Target, a carboxypeptidase regulatory-like domain-containing protein from Burkholderiaceae: MRLKTVRYSTATALVATLVLTVSGHAFAQSPGLPPVETQGDISFVSGGIGHDEAEALRHDESQWPLSMGFFGPTADYLADVHVRIADSKGNEVMHADSRGPYMLVKLPPGSYTVYARYRTDEQHRAVNVAGNGHERVSFRFNVQ

Starting nanobody: EVQLVESGGGLVQAGGSLRLSCVASGITLKNNFLAWYRQPPGNERDWVATIFDDKTDYADSVKGRFTVSRDNAKNTLYLQMNSLEPEDTATYYCWDADYFIWGQGTLVTVSS

Computed backbone of the complex, before any changes:
């Protein structure tokens, strides 16, 4: 089986700024997952480039309160999606660039807005994170 | 066990029609980003059609002839193929991008 082509933004005038602070208290990882990253109380992982990594993320997603998928018009995989998450008061609690078509996020229960931008296409989704629930959100971008 | 299983392929004369089915088990197709791809003999997989949130889109080569649809009650993705041409000969695959899963494929052969 051939993996789908992953598209990257190549025309961004502003270099994606990696705003990550690493705290050493992430989830124990399943084999094949990318490294878990942390911003304050938020843990996340992103990837899916390559078959083993994509399968690991797919199999592990039910253990995470929030999972996201990033796709182009042909259900093709995208990376370098700029993700921001805001709480119900509008305060940003996380931002990161995706490292493949999938991103899994651990955040406290509550109401959030997820903003996802690929190149010039920005979309948002409201999500409600339950204490023991799982929410999955997919974004389809117009690829230029 | 998560599976996508295609069916409905076969031999058909040019100008004919076929309907392909892709039945999902272990997952629900509703709200997923779904696609049909096809692989002509000796070539790479080419995109055919997508459906997401009931919005559909098609490759230029099949626009007007093929229709993608989903039946949520049967958990099945369909591809209605009309006015088939020999160039449509391929193995057709369904794809669920949300779950990173392909079906096994169903062969369509269009004779002149």
């Amino acid at each position: 089986m051939r993996l789908k082509t992953v598209r990257y933004s190549t025309a961004t005038a502003l270099v994606a700024t990696l705003v990550l602070t690493v705290s050493g208290h992430a989830f124990a990882q399943s084999p094949g997952l990318p490294p878990v990253e942390t911003q304050g109380d938020i843990s996340f992982v992103s990837g899916g480039i390559g078959h083993d990594e994509a399968e690991a993320l797919r199999h592990d997603e039910s253990q995470w309160p929030l999972s996201m998928g990033f796709f182009g018009p042909t259900a093709d995989y995208l990376a370098d999606v700029h993700v921001r998450i805001a709480d119900s008061k509008g305060n940003e609690v996380m931002h990161a660039d995706s490292r493949g078509p999938y991103m899994l996020v651990k955040l406290p229960p509550g109401s959030y807005t997820v903003y996802a931008r690929y190149r010039t296409d920005e979309q948002h989704r409201a999500v409600n994170v339950a204490g023991n629930g799982h929410e999955r959100v997919s974004f389809r971008f117009n690829v230029q | 066990e998560v599976q996508l299983v295609e069916s409905g392929g076969g031999l058909v004369q040019a100008g004919g029609s076929l309907r392909l089915s892709c039945v999902a088990s272990g997952i629900t197709l509703k709200n997923n980003f779904l696609a049909w791809y096809r692989q002509p003999p000796g070539n790479e997989r080419d995109w055919v059609a997508t459906i997401f949130d009931d919005k559909t889109d098609y490759a230029d080569s099949v626009k007007g002839r093929f229709t993608v649809s989903r039946d949520n009650a049967k958990n099945t993705l369909y591809l209605q193929m009309n006015s088939l041409e020999p160039e449509d000969t391929a193995t057709y695959y369904c794809w669920d991008a949300d779950y990173f899963i392909w079906g096994q494929g169903t062969l369509v052969t269009v004779s002149s």

The site centred on target strands carrying F71, A75, Y77, Y102, R136, S138 and R140, flanked by the P73–T74 loop and a helix bearing R58. The nanobody met it with all three CDR loops and part of its framework. Numbering is sequential along each chain, not by an antibody scheme.

Nothing was measured at the bench: all structures and effects on binding are computed predictions. Each step mutated the nanobody and was compared with the reference, the best design up to that point.

## Step 1: positions 50 and 98

T50→L with D98→M gave a predicted loss. In CDR2, T50 had hydrogen-bonded to the backbone of target P73, while D98 in CDR3 had bonded to target S138 and touched R136. Neither new side chain could make such bonds well, but the variant could not be placed reliably, so the cause stayed uncertain.

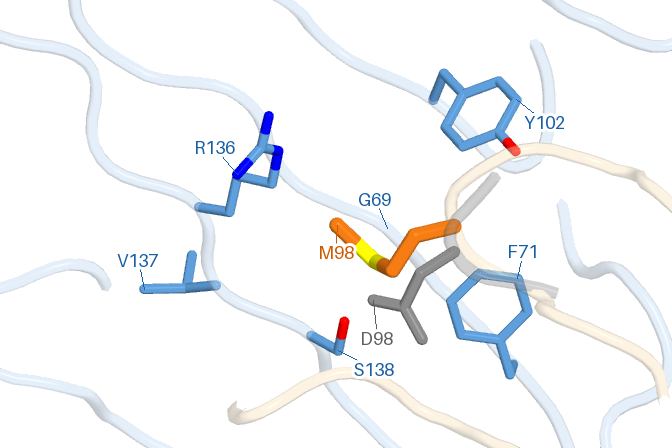
D98→M near target F71, R136 and S138, with the old side chain gray, the new one orange and target residues blue. Only one of the repeated predictions is pictured each time, with dashes for its possible hydrogen bonds; the description keeps to bonds found in a majority of the models.

## Step 2: positions 32, 52 and 98

N32→D, F52→L and D98→F together produced a large predicted gain and became the reference. In CDR1, D32 turned a glancing contact with target R136 into a salt bridge. L52 kept target S138 and R140 and added F139. F98 gave up the S138 bond but spread against target E61, S67, M68, G69, F71, Y102 and R136, its backbone bonding to Y102.

The pose shifted, bringing binder T28 to target R136 and binder D53 to target R125. Charge pairing and ring burial plausibly both contributed, though no mutation could be credited alone.

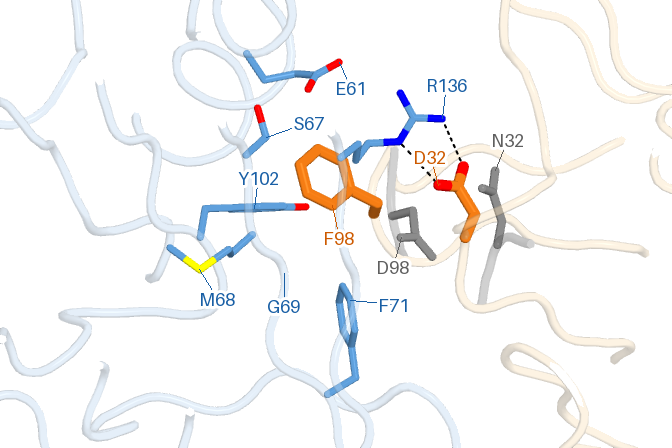
D98→F and N32→D with target E61, F71, Y102 and R136.

## Step 3: positions 98, 99 and 100

F98→K, Y99→W and F100→Y were expected to hurt greatly. Y99 had hydrogen-bonded to target E61 and R136, and F100 had rested against target R58 and Y77. No trustworthy complex emerged. Lysine near R136 and the removal of the Y99 hydroxyl were both possible liabilities.

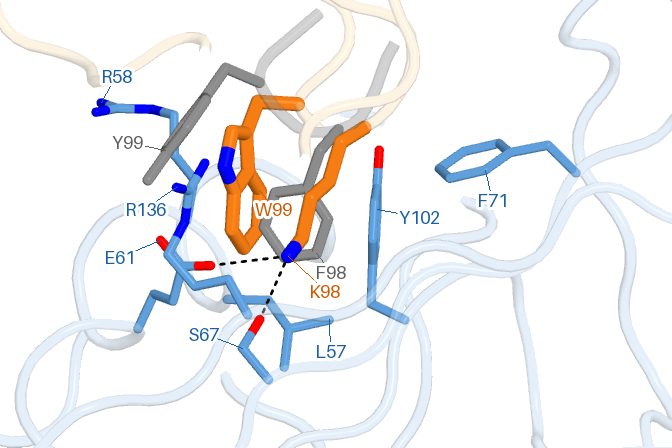
F98→K and Y99→W near target R58, E61 and R136.

## Step 4: positions 33, 52 and 98

A large predicted loss followed F33→Q, L52→M and F98→M. F33 had covered target F71, P73, A75 and R140, a largely nonpolar patch that glutamine might suit poorly. All three replacements were flexible, but without a dependable pose their effects could not be traced.

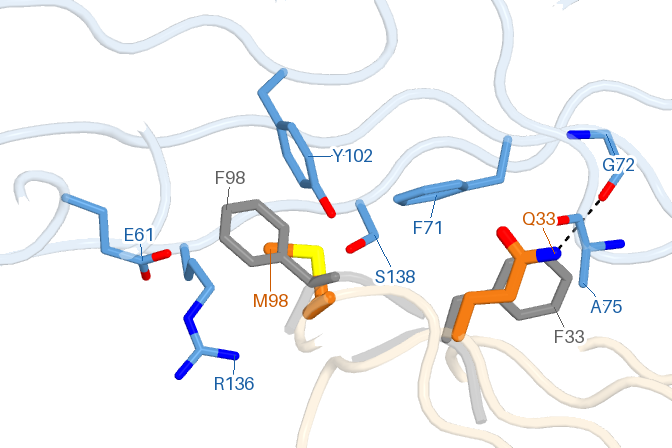
F98→M and F33→Q near target F71, A75 and Y102.

## Step 5: position 53

D53→V left predicted binding essentially unchanged, and the reference kept D53. Its salt bridge to target R125 disappeared, and valine found no lasting partner. The bridge apparently contributed little, as is common when charges pair at a solvent-exposed edge.

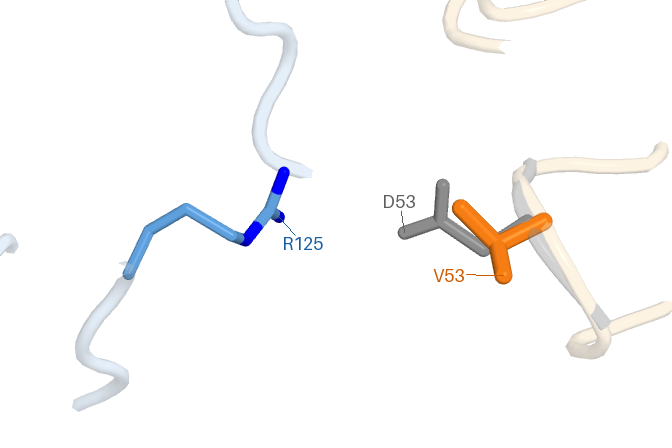
D53→V beside target R125.

## Step 6: position 98

F98→P was expected to hurt. Proline retained contact with target F71 and the backbone bond to Y102, but lost the rest of the phenyl ring's neighbours. Binder Y99 also let go of target E61, suggesting that the cost extended along the loop.

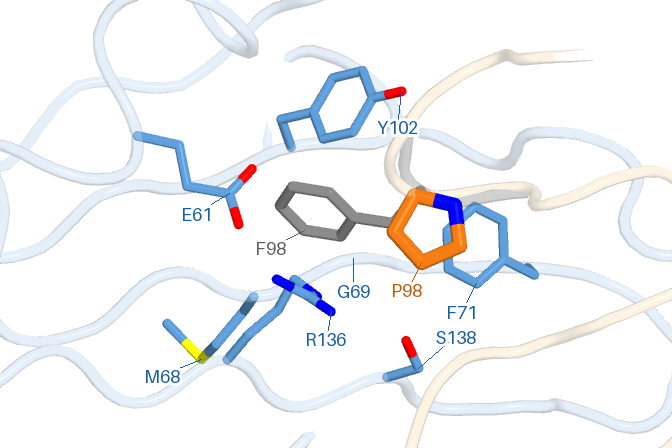
F98→P among target E61, F71, Y102 and R136.

## Step 7: position 98

On its own, F98→M brought a predicted loss. Methionine reached target M68, G69 and R136 but no longer F71, Y102 or E61. Binder A97 now bonded to Y102, yet being hydrophobic was apparently not enough for methionine to replace the ring.

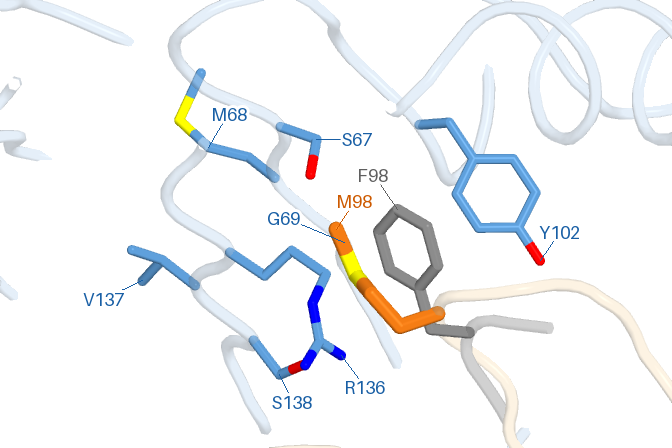
F98→M near target M68, G69, Y102 and R136.

## Step 8: positions 31 and 98

Pairing N31→Y with F98→L caused a large predicted loss. N31 had hydrogen-bonded to the backbone of target R136. Tyrosine may have been too bulky there, or leucine a poor fit for the space F98 occupied; the pose was too uncertain to tell.

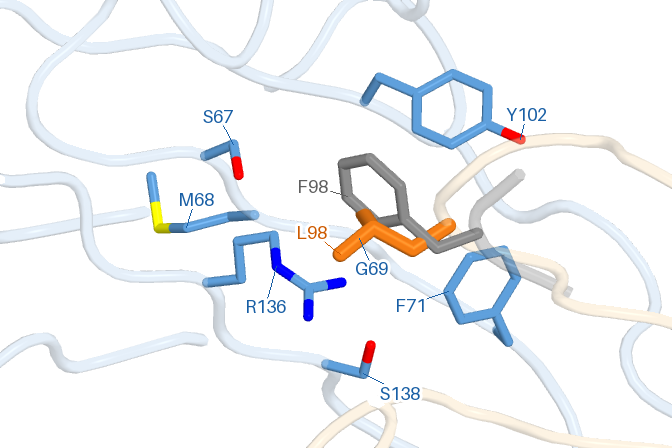
F98→L near target F71, Y102 and R136.

## Step 9: positions 57 and 98

D57→F and F98→V were expected to hurt badly. The first removed the acid that paired with target R140, and the second put a short, branched side chain in place of the ring. No reliable complex was obtained, leaving the blame unassigned.

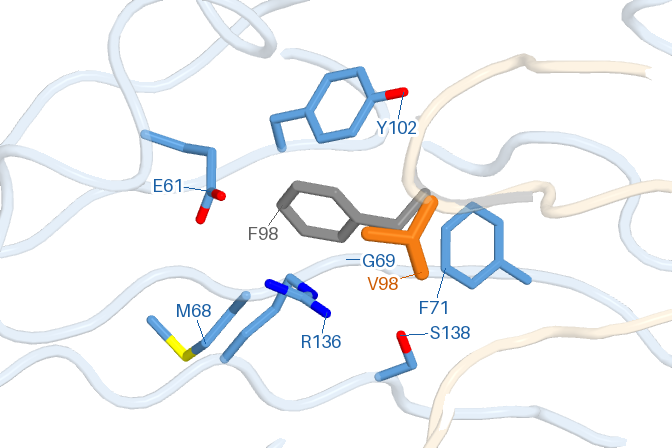
F98→V, laid onto the earlier design's pose, near target F71, Y102 and R136.

## Step 10: positions 31 and 100

For N31→P with F100→I, the predicted loss was large. P31 traded the hydrogen bond to target R136 for simple contact and a backbone bond to S138. I100 touched target R58 and Y77, just as F100 had, while binder F98 left target M68. These modest changes did not explain so large an effect.

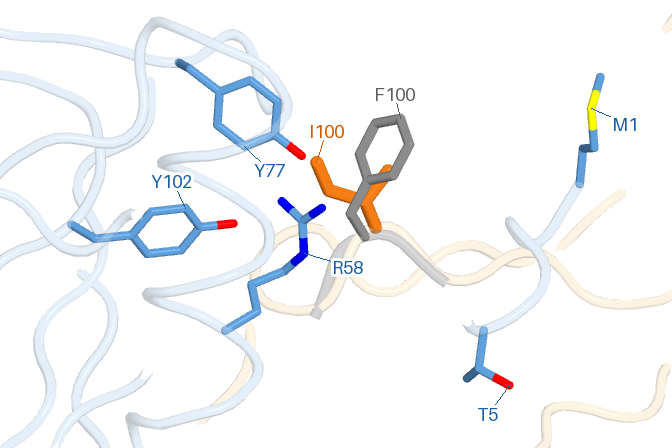
F100→I beside target R58 and Y77.

## Step 11: position 33

F33→V was expected to help greatly and was carried into the reference. Valine held target F71 and A75 while releasing P73 and R140. Binder T50 now lay against R140, and binder F98 lost target S67 and M68. The gain therefore did not come from more contact; a compact nonpolar group may simply have seated better against the strands.

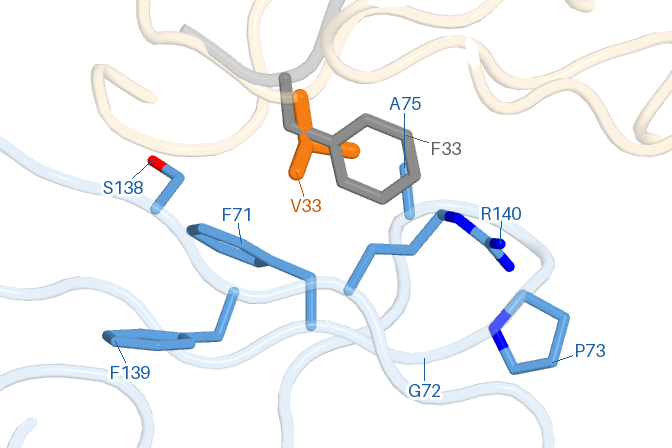
F33→V facing target F71, P73, A75 and R140.

## Step 12: positions 31, 32 and 99

Combining N31→I, D32→Y and Y99→F led to a large predicted loss, with no credible pose. The mutations removed both the acid paired with target R136 and the hydroxyl available to target E61 and R136. Dismantling this polar network was a likely cause, although isoleucine could also have disturbed the backbone bond from binder N31 to target S138.

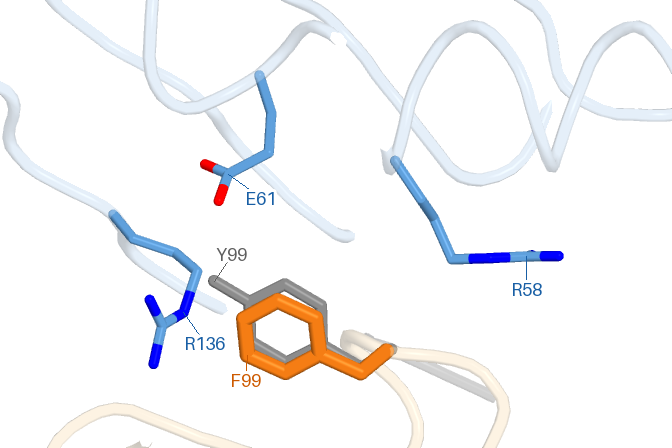
Y99→F, laid onto the earlier design's pose, near target R58, E61 and R136.

## Step 13: position 98

F98→N made no appreciable predicted difference, so F98 stayed. Asparagine kept target F71 and the backbone bond to Y102, lost the ring's wider contacts and added a hydrogen bond to S138. With V33 present, a small neutral polar residue could apparently stand in for the ring.

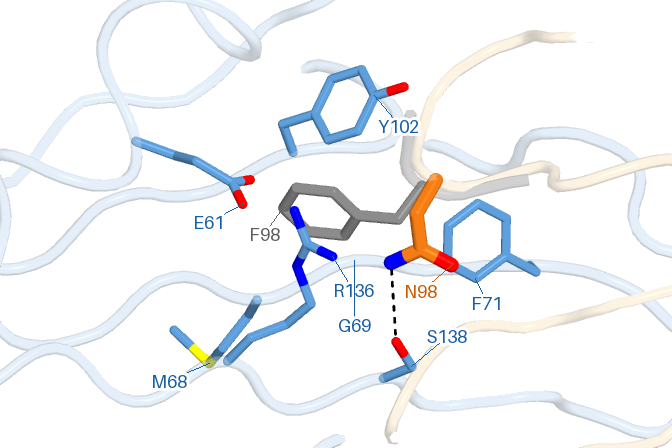
F98→N near target F71, Y102 and S138.

## Step 14: positions 57 and 100

D57→N and F100→G yielded a predicted gain, and both entered the reference. N57 surrendered the salt bridge to target R140 and only grazed P73, R140 and N142. G100 scarcely reached target R58 and Y77, while binder F98 regained target M68. Glycine may have let CDR3 settle, but the contacts offered little explanation and the mutations were not separated.

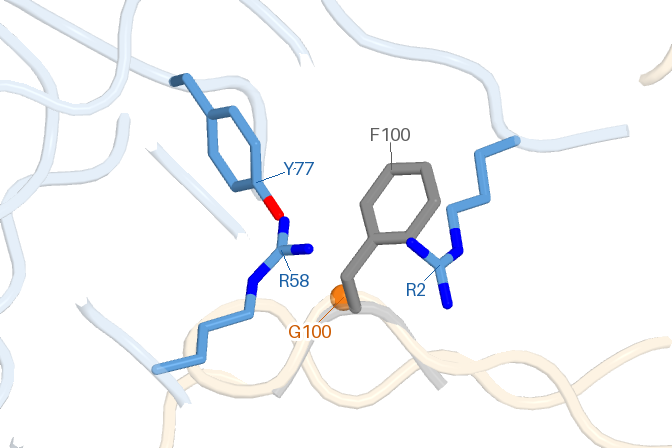
F100→G beside target R58 and Y77.

## Step 15: position 100

G100→D was expected to hurt. Aspartate did form a salt bridge with target R58, but binder W95 lost its hydrogen bond to the backbone of target A75. Binder A97 also left A75, and binder V33 left target R140. The new ion pair seemed to cost more in neighbouring fit than it supplied.

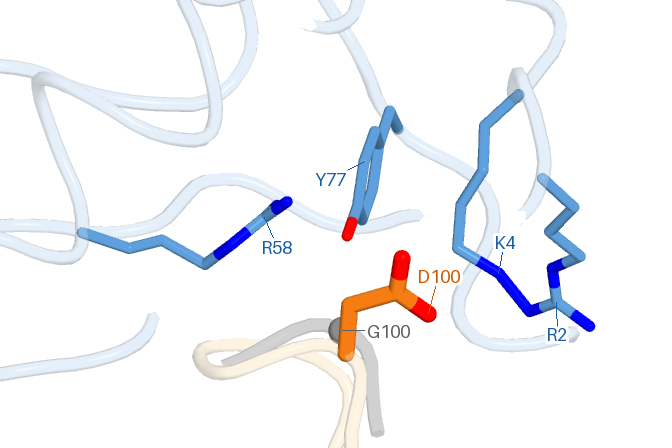
G100→D beside target R58 and Y77.

## Step 16: positions 50 and 98

T50→E with F98→Y registered a large predicted loss. E50 exchanged the backbone of target P73 for that of A75 and paired with R140. Y98 kept most of the ring contacts and bonded to target S67 and R58. However, binder W95 lost its A75 bond and its contact with target Y77, and binder L52 left target F139. The added polar groups may have displaced better interactions.

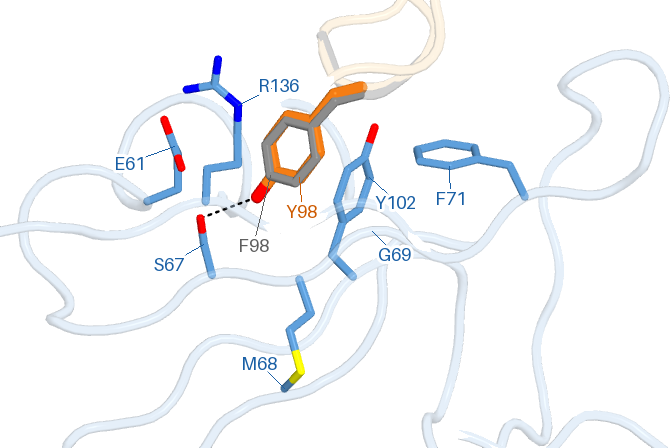
F98→Y among target S67, F71, Y102 and R136.

## Step 17: position 98

F98→E was expected to hurt severely. Glutamate touched target F71 and R136 and bonded to S138 and Y102, much as asparagine had, but formed no salt bridge with R136. An uncompensated, partly buried charge near target E61 could explain the difference, and would fit the gain when D98 was replaced in step 2.

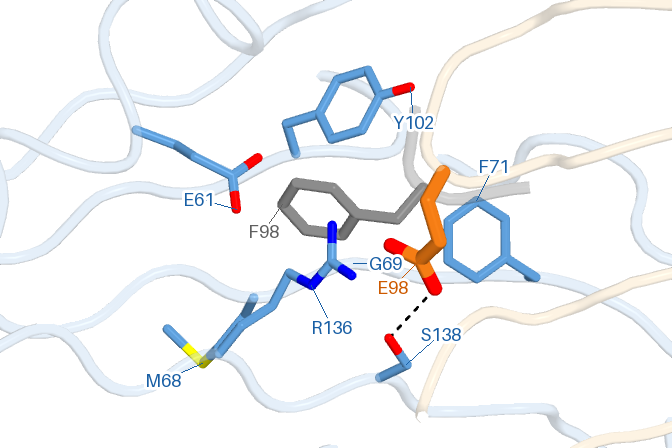
F98→E near target E61, F71, R136 and S138.

## The final design

The best design overall came from step 14. It carried N32→D, F33→V, F52→L, D57→N, D98→F and F100→G, with a confidently modelled interface and a large predicted gain over the start.

Final nanobody: EVQLVESGGGLVQAGGSLRLSCVASGITLKNDVLAWYRQPPGNERDWVATILDDKTNYADSVKGRFTVSRDNAKNTLYLQMNSLEPEDTATYYCWDAFYGIWGQGTLVTVSS

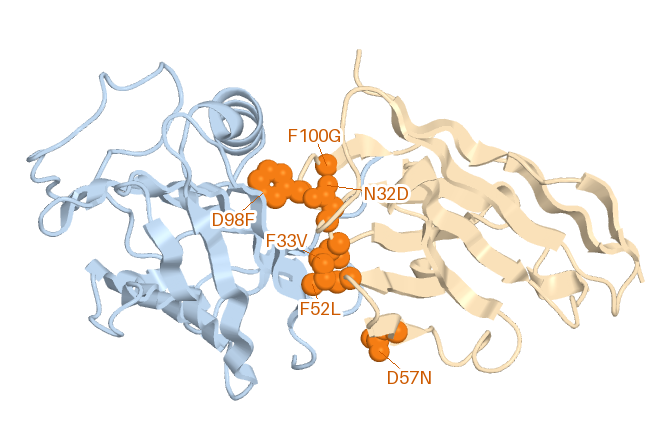
The whole final complex, with the target pale blue, the binder pale orange and side chains differing from the start as orange spheres.

The predictions favored nonpolar cover over target F71 and A75, with a compact valine at binder position 33. At binder position 98, between target F71, Y102 and R136, they favored phenylalanine, although asparagine did about as well. Proline, methionine and especially glutamate were each expected to hurt there.

Around target R136, the favored design offered an acid at 32, a tyrosine at 99 that also bonded to target E61, and the backbone of T28. Binder T50 and W95 hydrogen-bonded to the target backbone at P73 and A75, and binder L52 lay against target F139 and R140. These roles were inferred from the modelled complexes, since none was tested alone.

Elsewhere, the predictions favored restraint, with neutral asparagine at 57 and glycine at 100, adopted as a pair. Salt bridges to target R125 and R140 appeared dispensable, and acids added opposite R58 or R140 came with predicted losses. They argued against pairing every arginine with an acid, particularly where doing so disturbed the contacts along the strands.